# Side-chain swaps in an antibody Fv against a DUF6566 domain-containing protein

Target sequence: MEPKDLDMGDYQERYQDYDIEVAVEQVLTGVKAHFRVLRESAVVVDWRLVHIDSLWSTEHAAAEAGFRAARDVIDAGLAA

Starting Fv: VH: QVQLVQSGAEVKKPGASVKVSCKASGYTFSKQDFSWVRQAPGQGLEWMGVIYYTGSTNYAQKLQGRVTMTTDTSTSTAYMELRSLRSDDTAVYYCARLFLAAADVWGQGTTVTVSS VL: DIQMTQSPSSLSASVGDRVTITCRASEDVGLELSWYQQKPGKAPKLLIYAADRLHTGVPSRFSGSGSGTDFTLTISSLQPEDFATYYCQQYFNGHTFGQGTKLEIK

This is the structural model for those sequences.
Amino acid sequence: MEPKDLDMGDYQERYQDYDIEVAVEQVLTGVKAHFRVLRESAVVVDWRLVHIDSLWSTEHAAAEAGFRAARDVIDAGLAA
Amino acid sequence: QVQLVQSGAEVKKPGASVKVSCKASGYTFSKQDFSWVRQAPGQGLEWMGVIYYTGSTNYAQKLQGRVTMTTDTSTSTAYMELRSLRSDDTAVYYCARLFLAAADVWGQGTTVTVSS
Amino acid sequence: DIQMTQSPSSLSASVGDRVTITCRASEDVGLELSWYQQKPGKAPKLLIYAADRLHTGVPSRFSGSGSGTDFTLTISSLQPEDFATYYCQQYFNGHTFGQGTKLEIK
């Protein structure tokens, strides 16, 4: 019950003047990643599933994919 | 397991304000986002807005300027205030906890009736 | 605002039928789509998030598919408790609901 809630949003990175949050989701065949982007406490990109339709074998690999996807969105100017 | 309990039914006149509370139990606030959704009689669900754990908000465009969403972490309670009420604000008002922006836990709903 | 259009607005079906409900977004919402079930007088209940992820405790006869602008909720074999109204919601930008699909017993 409680450990699942503690896993949400535990992966964080400061990138330029943005804060990136990554959530990993254990599914039957692997791990999926979600990210969101904040600036000065405002959510500027709400939760998105990492767009590449791949499952990662480890939580660490999924989290890195989440950060990479978020950095790509930030670098593109947050154009949705 | 999380449960959301909302304040009781309200009857208001046009021009008044209403503030609905939503108390979370069975879970302590840490990083929780909440959404408010309303449903007029016989109609579908209408998103009103979201309040993020950081205190920032994003409101539906049609309600911008009339709605305020806040939280009180010391009491684990979310609030929604709707001002300048009209008869077409008559609805059931729901709070919901968000999990990856999806509403996974809902309050029981609060009926607000606006009539002259 | 992103508009969500559900089809059909209502349908009648029998216990045991396979039912498909669709949801179309006015612009690309990626995979950021959820489905809800609502029975009269009750709060909505989350069925599916992230287009195809079954929420905890939801029966496996429910499934979701789609991406971008076109999404589908499928109930593989209707049960008596499945007669309800179903809503999609995008959460890519804002959190807009579809108008609902009422599923009635035939």

The site spanned the target's strands, including E21, E25, K32, H34, R36 and V43, and adjoining loops, notably D46 to L49. The starting heavy chain reached E21, R36 and the stretch from S41 to W47, while the light chain met E25, V27, K32, R48 and L49.

Binder residues carry the prefix H: (heavy) or L: (light) and are numbered sequentially along each chain; target residues have no prefix. Each trial was compared with the best design so far, the incumbent. Every structure and binding outcome here was computed, not measured.

## Trial 1: H:Y52T + H:Y53D

H:Y52T + H:Y53D scored far below the starting design and yielded no reliable pose. In CDR-H2, H:Y52 had packed against V43 and D46 and hydrogen-bonded to D46, while H:Y53 had lain against E21 and R36 and hydrogen-bonded to E21. Both rings were removed, and the aspartate may have repelled E21, but the effects could not be separated.

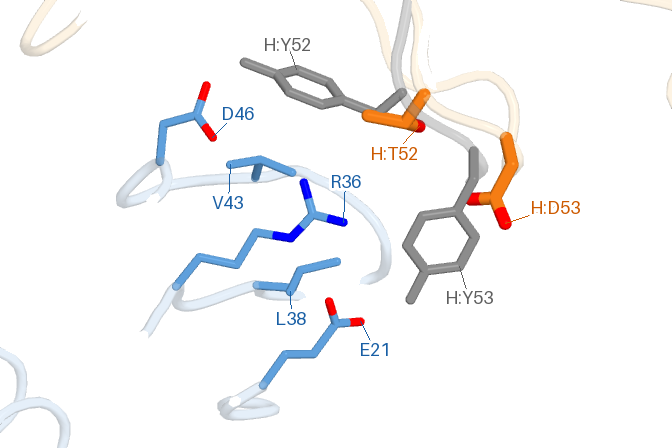
H:Y52T + H:Y53D laid onto the earlier pose near E21, R36, V43 and D46, with old side chains gray, new ones orange and target residues blue. Dashes in these pictures mark polar contacts in a single prediction; the discussion ignores those that don't recur across predictions.

## Trial 2: H:T54H + L:E32M

Predicted binding fell sharply with H:T54H + L:E32M, and the complex could not be placed with confidence. H:T54 in CDR-H2 had touched S41 and hydrogen-bonded to its backbone. L:E32 in CDR-L1 had packed on R48 and bonded to the L49 backbone. Histidine may have been too bulky and methionine is a poor hydrogen-bond partner, so either could have been responsible.

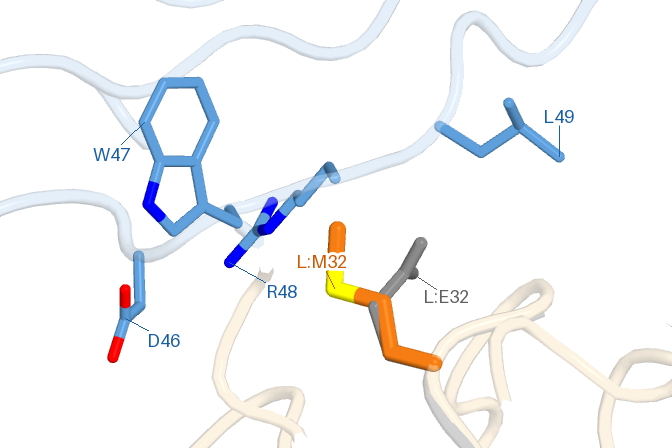
L:E32M overlaid on the earlier pose beside D46, W47, R48 and L49.

## Trial 3: H:F99K

H:F99K scored above the starting design and became the incumbent. The CDR-H3 phenylalanine had only packed against M8. Lysine kept that contact and added a salt bridge to D5, while the L:F92 backbone gained a hydrogen bond to R48. A long, positively charged side chain apparently suited this acidic part of the target.

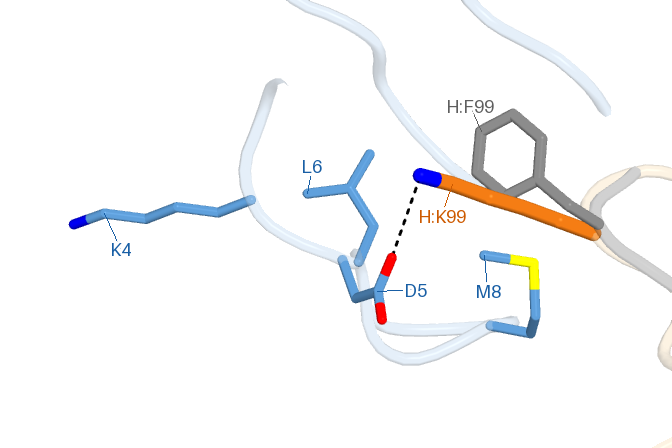
H:F99K with target residues K4, D5, L6 and M8.

## Trial 4: H:D33K + H:A101T

H:D33K + H:A101T greatly reduced predicted binding, leaving no dependable pose. H:D33 in CDR-H1 had formed a salt bridge with R36, and H:A101 in CDR-H3 had rested against W47. Charge reversal opposite an arginine was a likely cause, although the branched threonine may also have crowded W47.

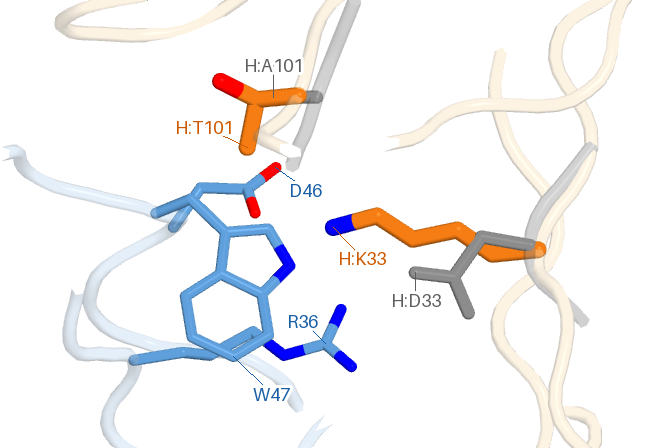
H:D33K + H:A101T superimposed on the earlier pose with R36, D46 and W47.

## Trial 5: H:R97N + L:T56L

The H:R97N + L:T56L variant scored below the incumbent. H:R97 in CDR-H3 had only grazed D5, and L:T56 in CDR-L2 had brushed M1 and E2; neither replacement kept a persistent contact. Such faint interactions did little to explain the decline.

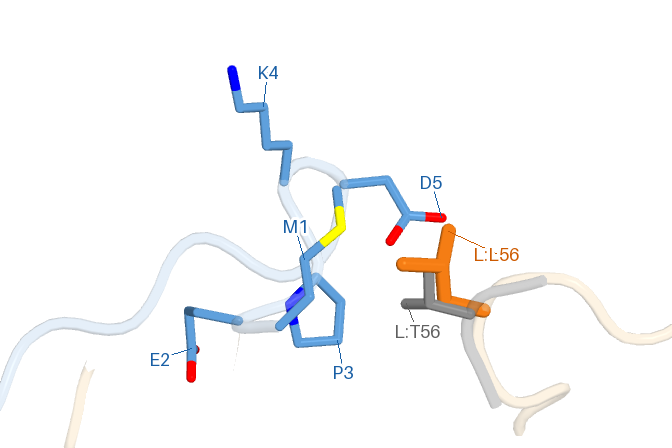
L:T56L beside the target's N-terminal residues M1 to D5.

## Trial 6: H:Y27F + H:S30R

Predicted binding was essentially unchanged by H:Y27F + H:S30R, and the incumbent stayed. Both swaps lay in CDR-H1. Position H:27 made no lasting target contact with either ring. H:S30 had skimmed D7, but the arginine formed no stable pairing despite its complementary charge.

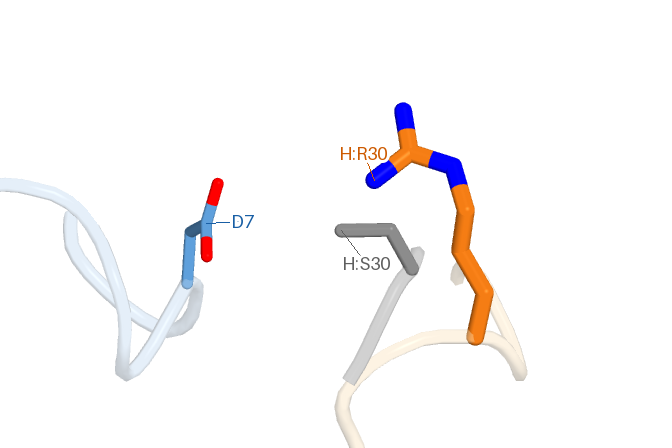
H:S30R near target residue D7.

## Trial 7: H:Y52W + H:S56G

H:Y52W + H:S56G scored well below the incumbent. Tryptophan packed on A42 and V43 but lost the tyrosine's packing and hydrogen bond with D46. H:S56, also in CDR-H2, had touched A42 and bonded to the S41 backbone, whereas glycine scarcely reached S41. Packing was also lost between H:K99 and M8, L:Y49 and E25, and L:R53 and V27, suggesting a disturbance across the interface.

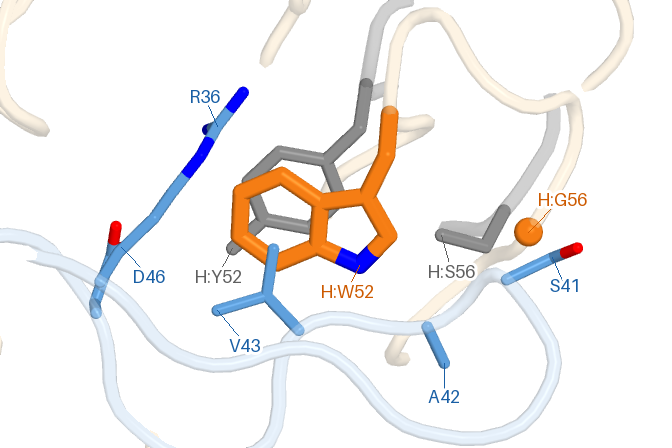
H:Y52W + H:S56G with R36, S41, A42, V43 and D46.

## Trial 8: L:E32D

L:E32D reduced predicted binding. Aspartate formed a salt bridge with R48 but gave up the glutamate's packing there and its hydrogen bond to the L49 backbone. The bond from the L:F92 backbone to R48 also disappeared. Since the charge was conserved, glutamate's extra reach was probably worth more than the new ion pair.

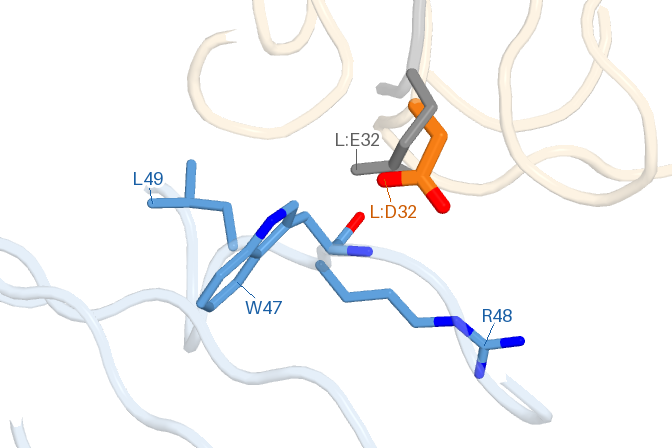
L:E32D beside W47, R48 and L49.

## Trial 9: H:K31A

On its own, H:K31A scored far below the incumbent, with no credible pose. In the incumbent, this CDR-H1 lysine formed a salt bridge with E21. Alanine offers neither the charge nor the length for that pairing, which therefore appeared to be an important anchor.

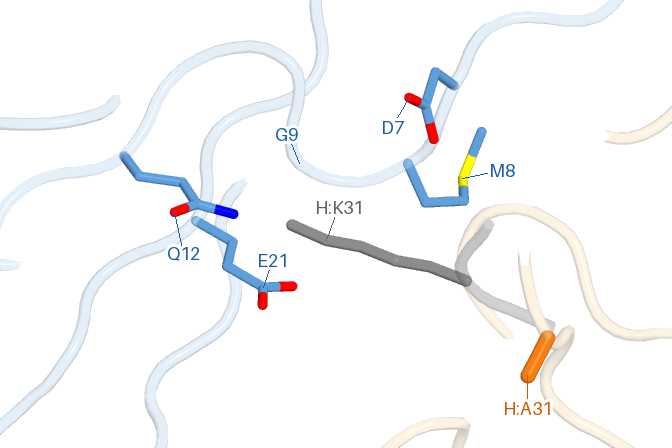
H:K31A laid onto the earlier pose with D7, M8, G9, Q12 and E21.

## Trial 10: H:Y53R

Predicted binding was reduced by H:Y53R. Arginine replaced the tyrosine's packing and hydrogen bond at E21 with a salt bridge, but it also sat close to the positive R36, and the pose shifted. A neutral, polar ring seemed better suited to a spot flanked by opposite charges.

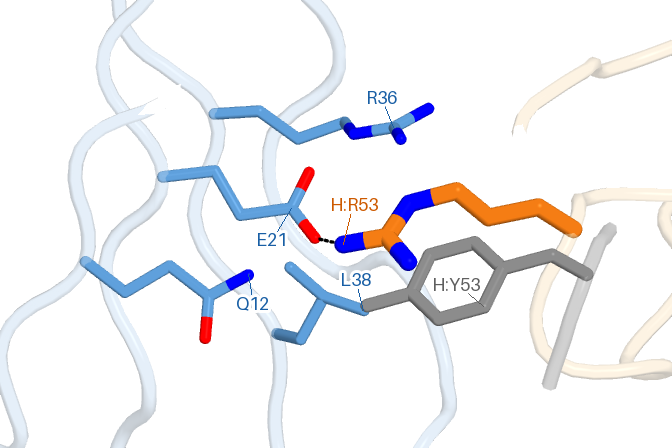
H:Y53R with Q12, E21, R36 and L38.

## Trial 11: H:Y52I

H:Y52I alone caused a large drop in predicted binding, and no trustworthy pose emerged. Isoleucine is hydrophobic but lacks the ring that had lain against V43 and D46 and the hydroxyl that could bond to D46. As with threonine and tryptophan, the loss was consistent with a need for tyrosine's particular shape and polar tip.

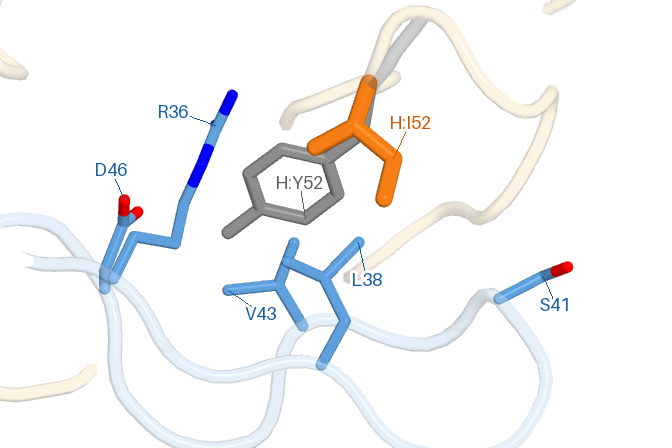
H:Y52I overlaid on the earlier pose with R36, L38, S41, V43 and D46.

## Trial 12: H:S56G

H:S56G scored about level with the incumbent, which was retained. Glycine gave up the hydrogen bond to the S41 backbone and the packing on A42, so these contacts seemed dispensable. That pointed to H:Y52W as the main cause of the loss in trial 7.

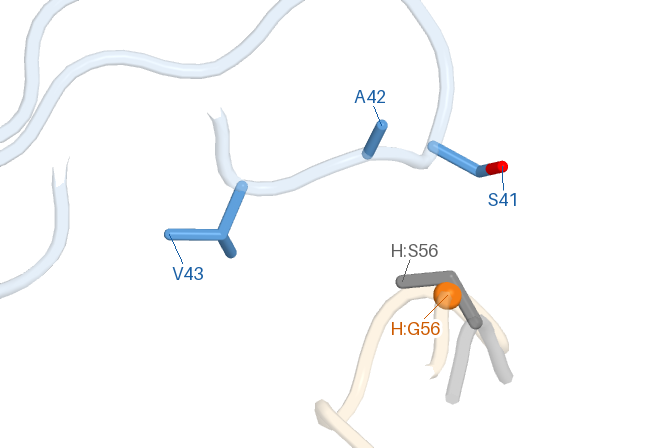
H:S56G beside S41, A42 and V43.

## Trial 13: L:A50L + L:F92W

Together, L:A50L + L:F92W scored below the incumbent. In CDR-L2, alanine had lightly touched L49, whereas leucine packed on H34. In CDR-L3, tryptophan kept the phenylalanine's packing and backbone hydrogen bond with R48. However, packing was lost between L:E32 and R48, L:Y49 and E25, and L:R53 and V27. Extra bulk at either position may have unseated its neighbors.

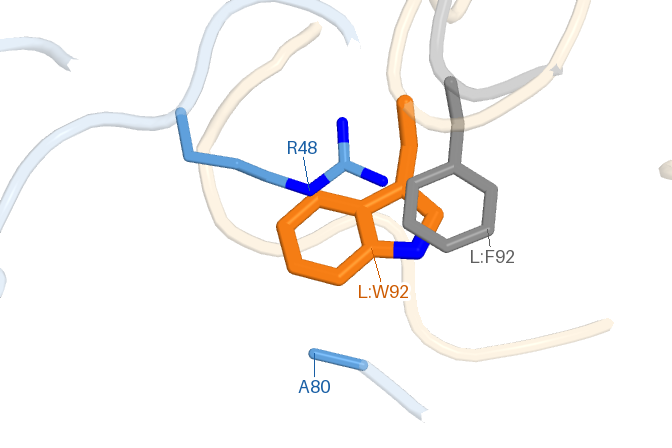
L:F92W with R48 and A80.

## Trial 14: H:Y52E + H:K99S

Predicted binding was much reduced by H:Y52E + H:K99S, and the pose was unresolved. Glutamate replaced the tyrosine that had engaged V43 and D46 with a charge likely to repel D46. Serine could hardly reproduce the lysine's salt bridge to D5 or its packing on M8. Either swap might have sufficed.

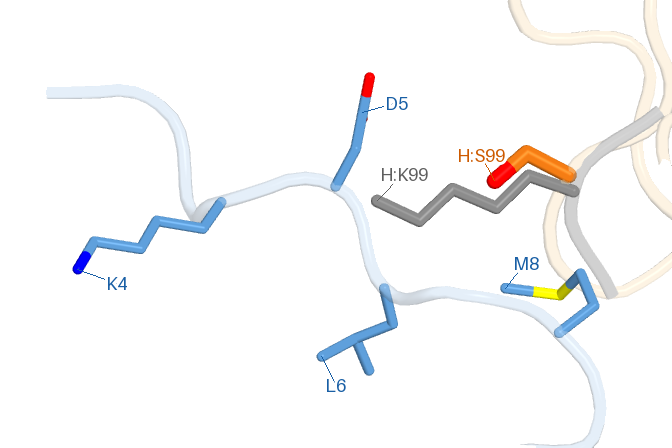
H:K99S superimposed on the earlier pose with K4, D5, L6 and M8.

## Trial 15: H:K99R + L:R53I

H:K99R + L:R53I improved predicted binding and became the incumbent. L:R53 in CDR-L2 had formed a salt bridge with E25 and packed on V27, but lay near the like-charged K32. Isoleucine packed on both V27 and K32, while H:R99 took over the E25 salt bridge in place of the lysine's contacts with D5 and M8. L:A50 also gained packing on L49. The pair plausibly relieved repulsion while keeping E25 paired, though neither swap was tested alone.

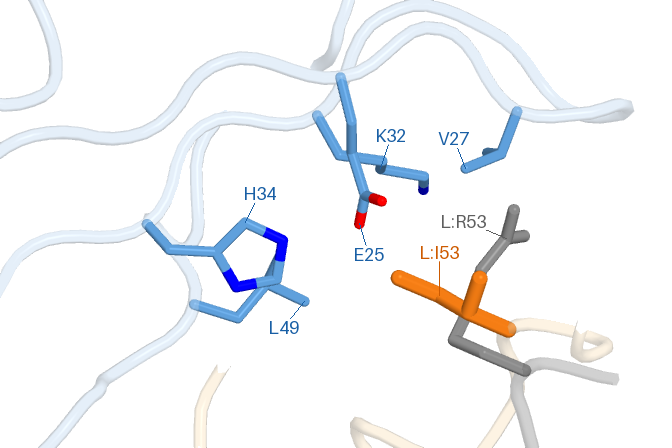
L:R53I with E25, V27, K32, H34 and L49.

## The resulting design

The best design differed from the start by H:F99R + L:R53I. It scored far above the starting Fv, and its modelled interface was confident.

Final Fv: VH: QVQLVQSGAEVKKPGASVKVSCKASGYTFSKQDFSWVRQAPGQGLEWMGVIYYTGSTNYAQKLQGRVTMTTDTSTSTAYMELRSLRSDDTAVYYCARLRLAAADVWGQGTTVTVSS VL: DIQMTQSPSSLSASVGDRVTITCRASEDVGLELSWYQQKPGKAPKLLIYAADILHTGVPSRFSGSGSGTDFTLTISSLQPEDFATYYCQQYFNGHTFGQGTKLEIK

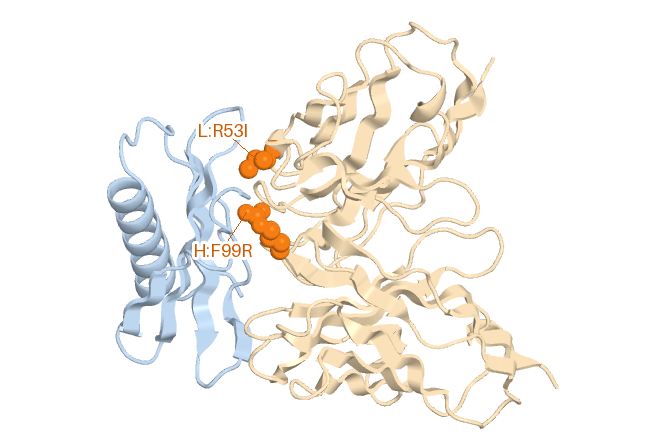
The final complex, with the target pale blue, the binder pale orange and the side chains that differ from the start as orange spheres.

## What the target wants from a binder

The predictions favored tyrosine at H:52 against V43 and D46, tyrosine at H:53 and lysine at H:31 facing E21, and the full length of glutamate at L:32 beside R48 and L49. They also favored a long basic residue at H:99, best as arginine toward E25 combined with a nonpolar isoleucine at L:53 over V27 and K32.

Other contacts were retained without being tested singly: acidic H:D33 with R36, H:T54 with S41, nonpolar H:L100 and H:A101 with W47, L:L31 with L49, L:Y49 with E25 and L:F92 with R48. Swaps at H:27, H:30 and H:56 made little difference.

The models argued against replacing H:Y52, trimming H:K31 or L:E32, enlarging L:A50 and L:F92 together, and placing positive charge near R36 or, less certainly, K32. A new salt bridge did not improve predicted binding when it came at the cost of existing packing and hydrogen bonds at H:53 or L:32.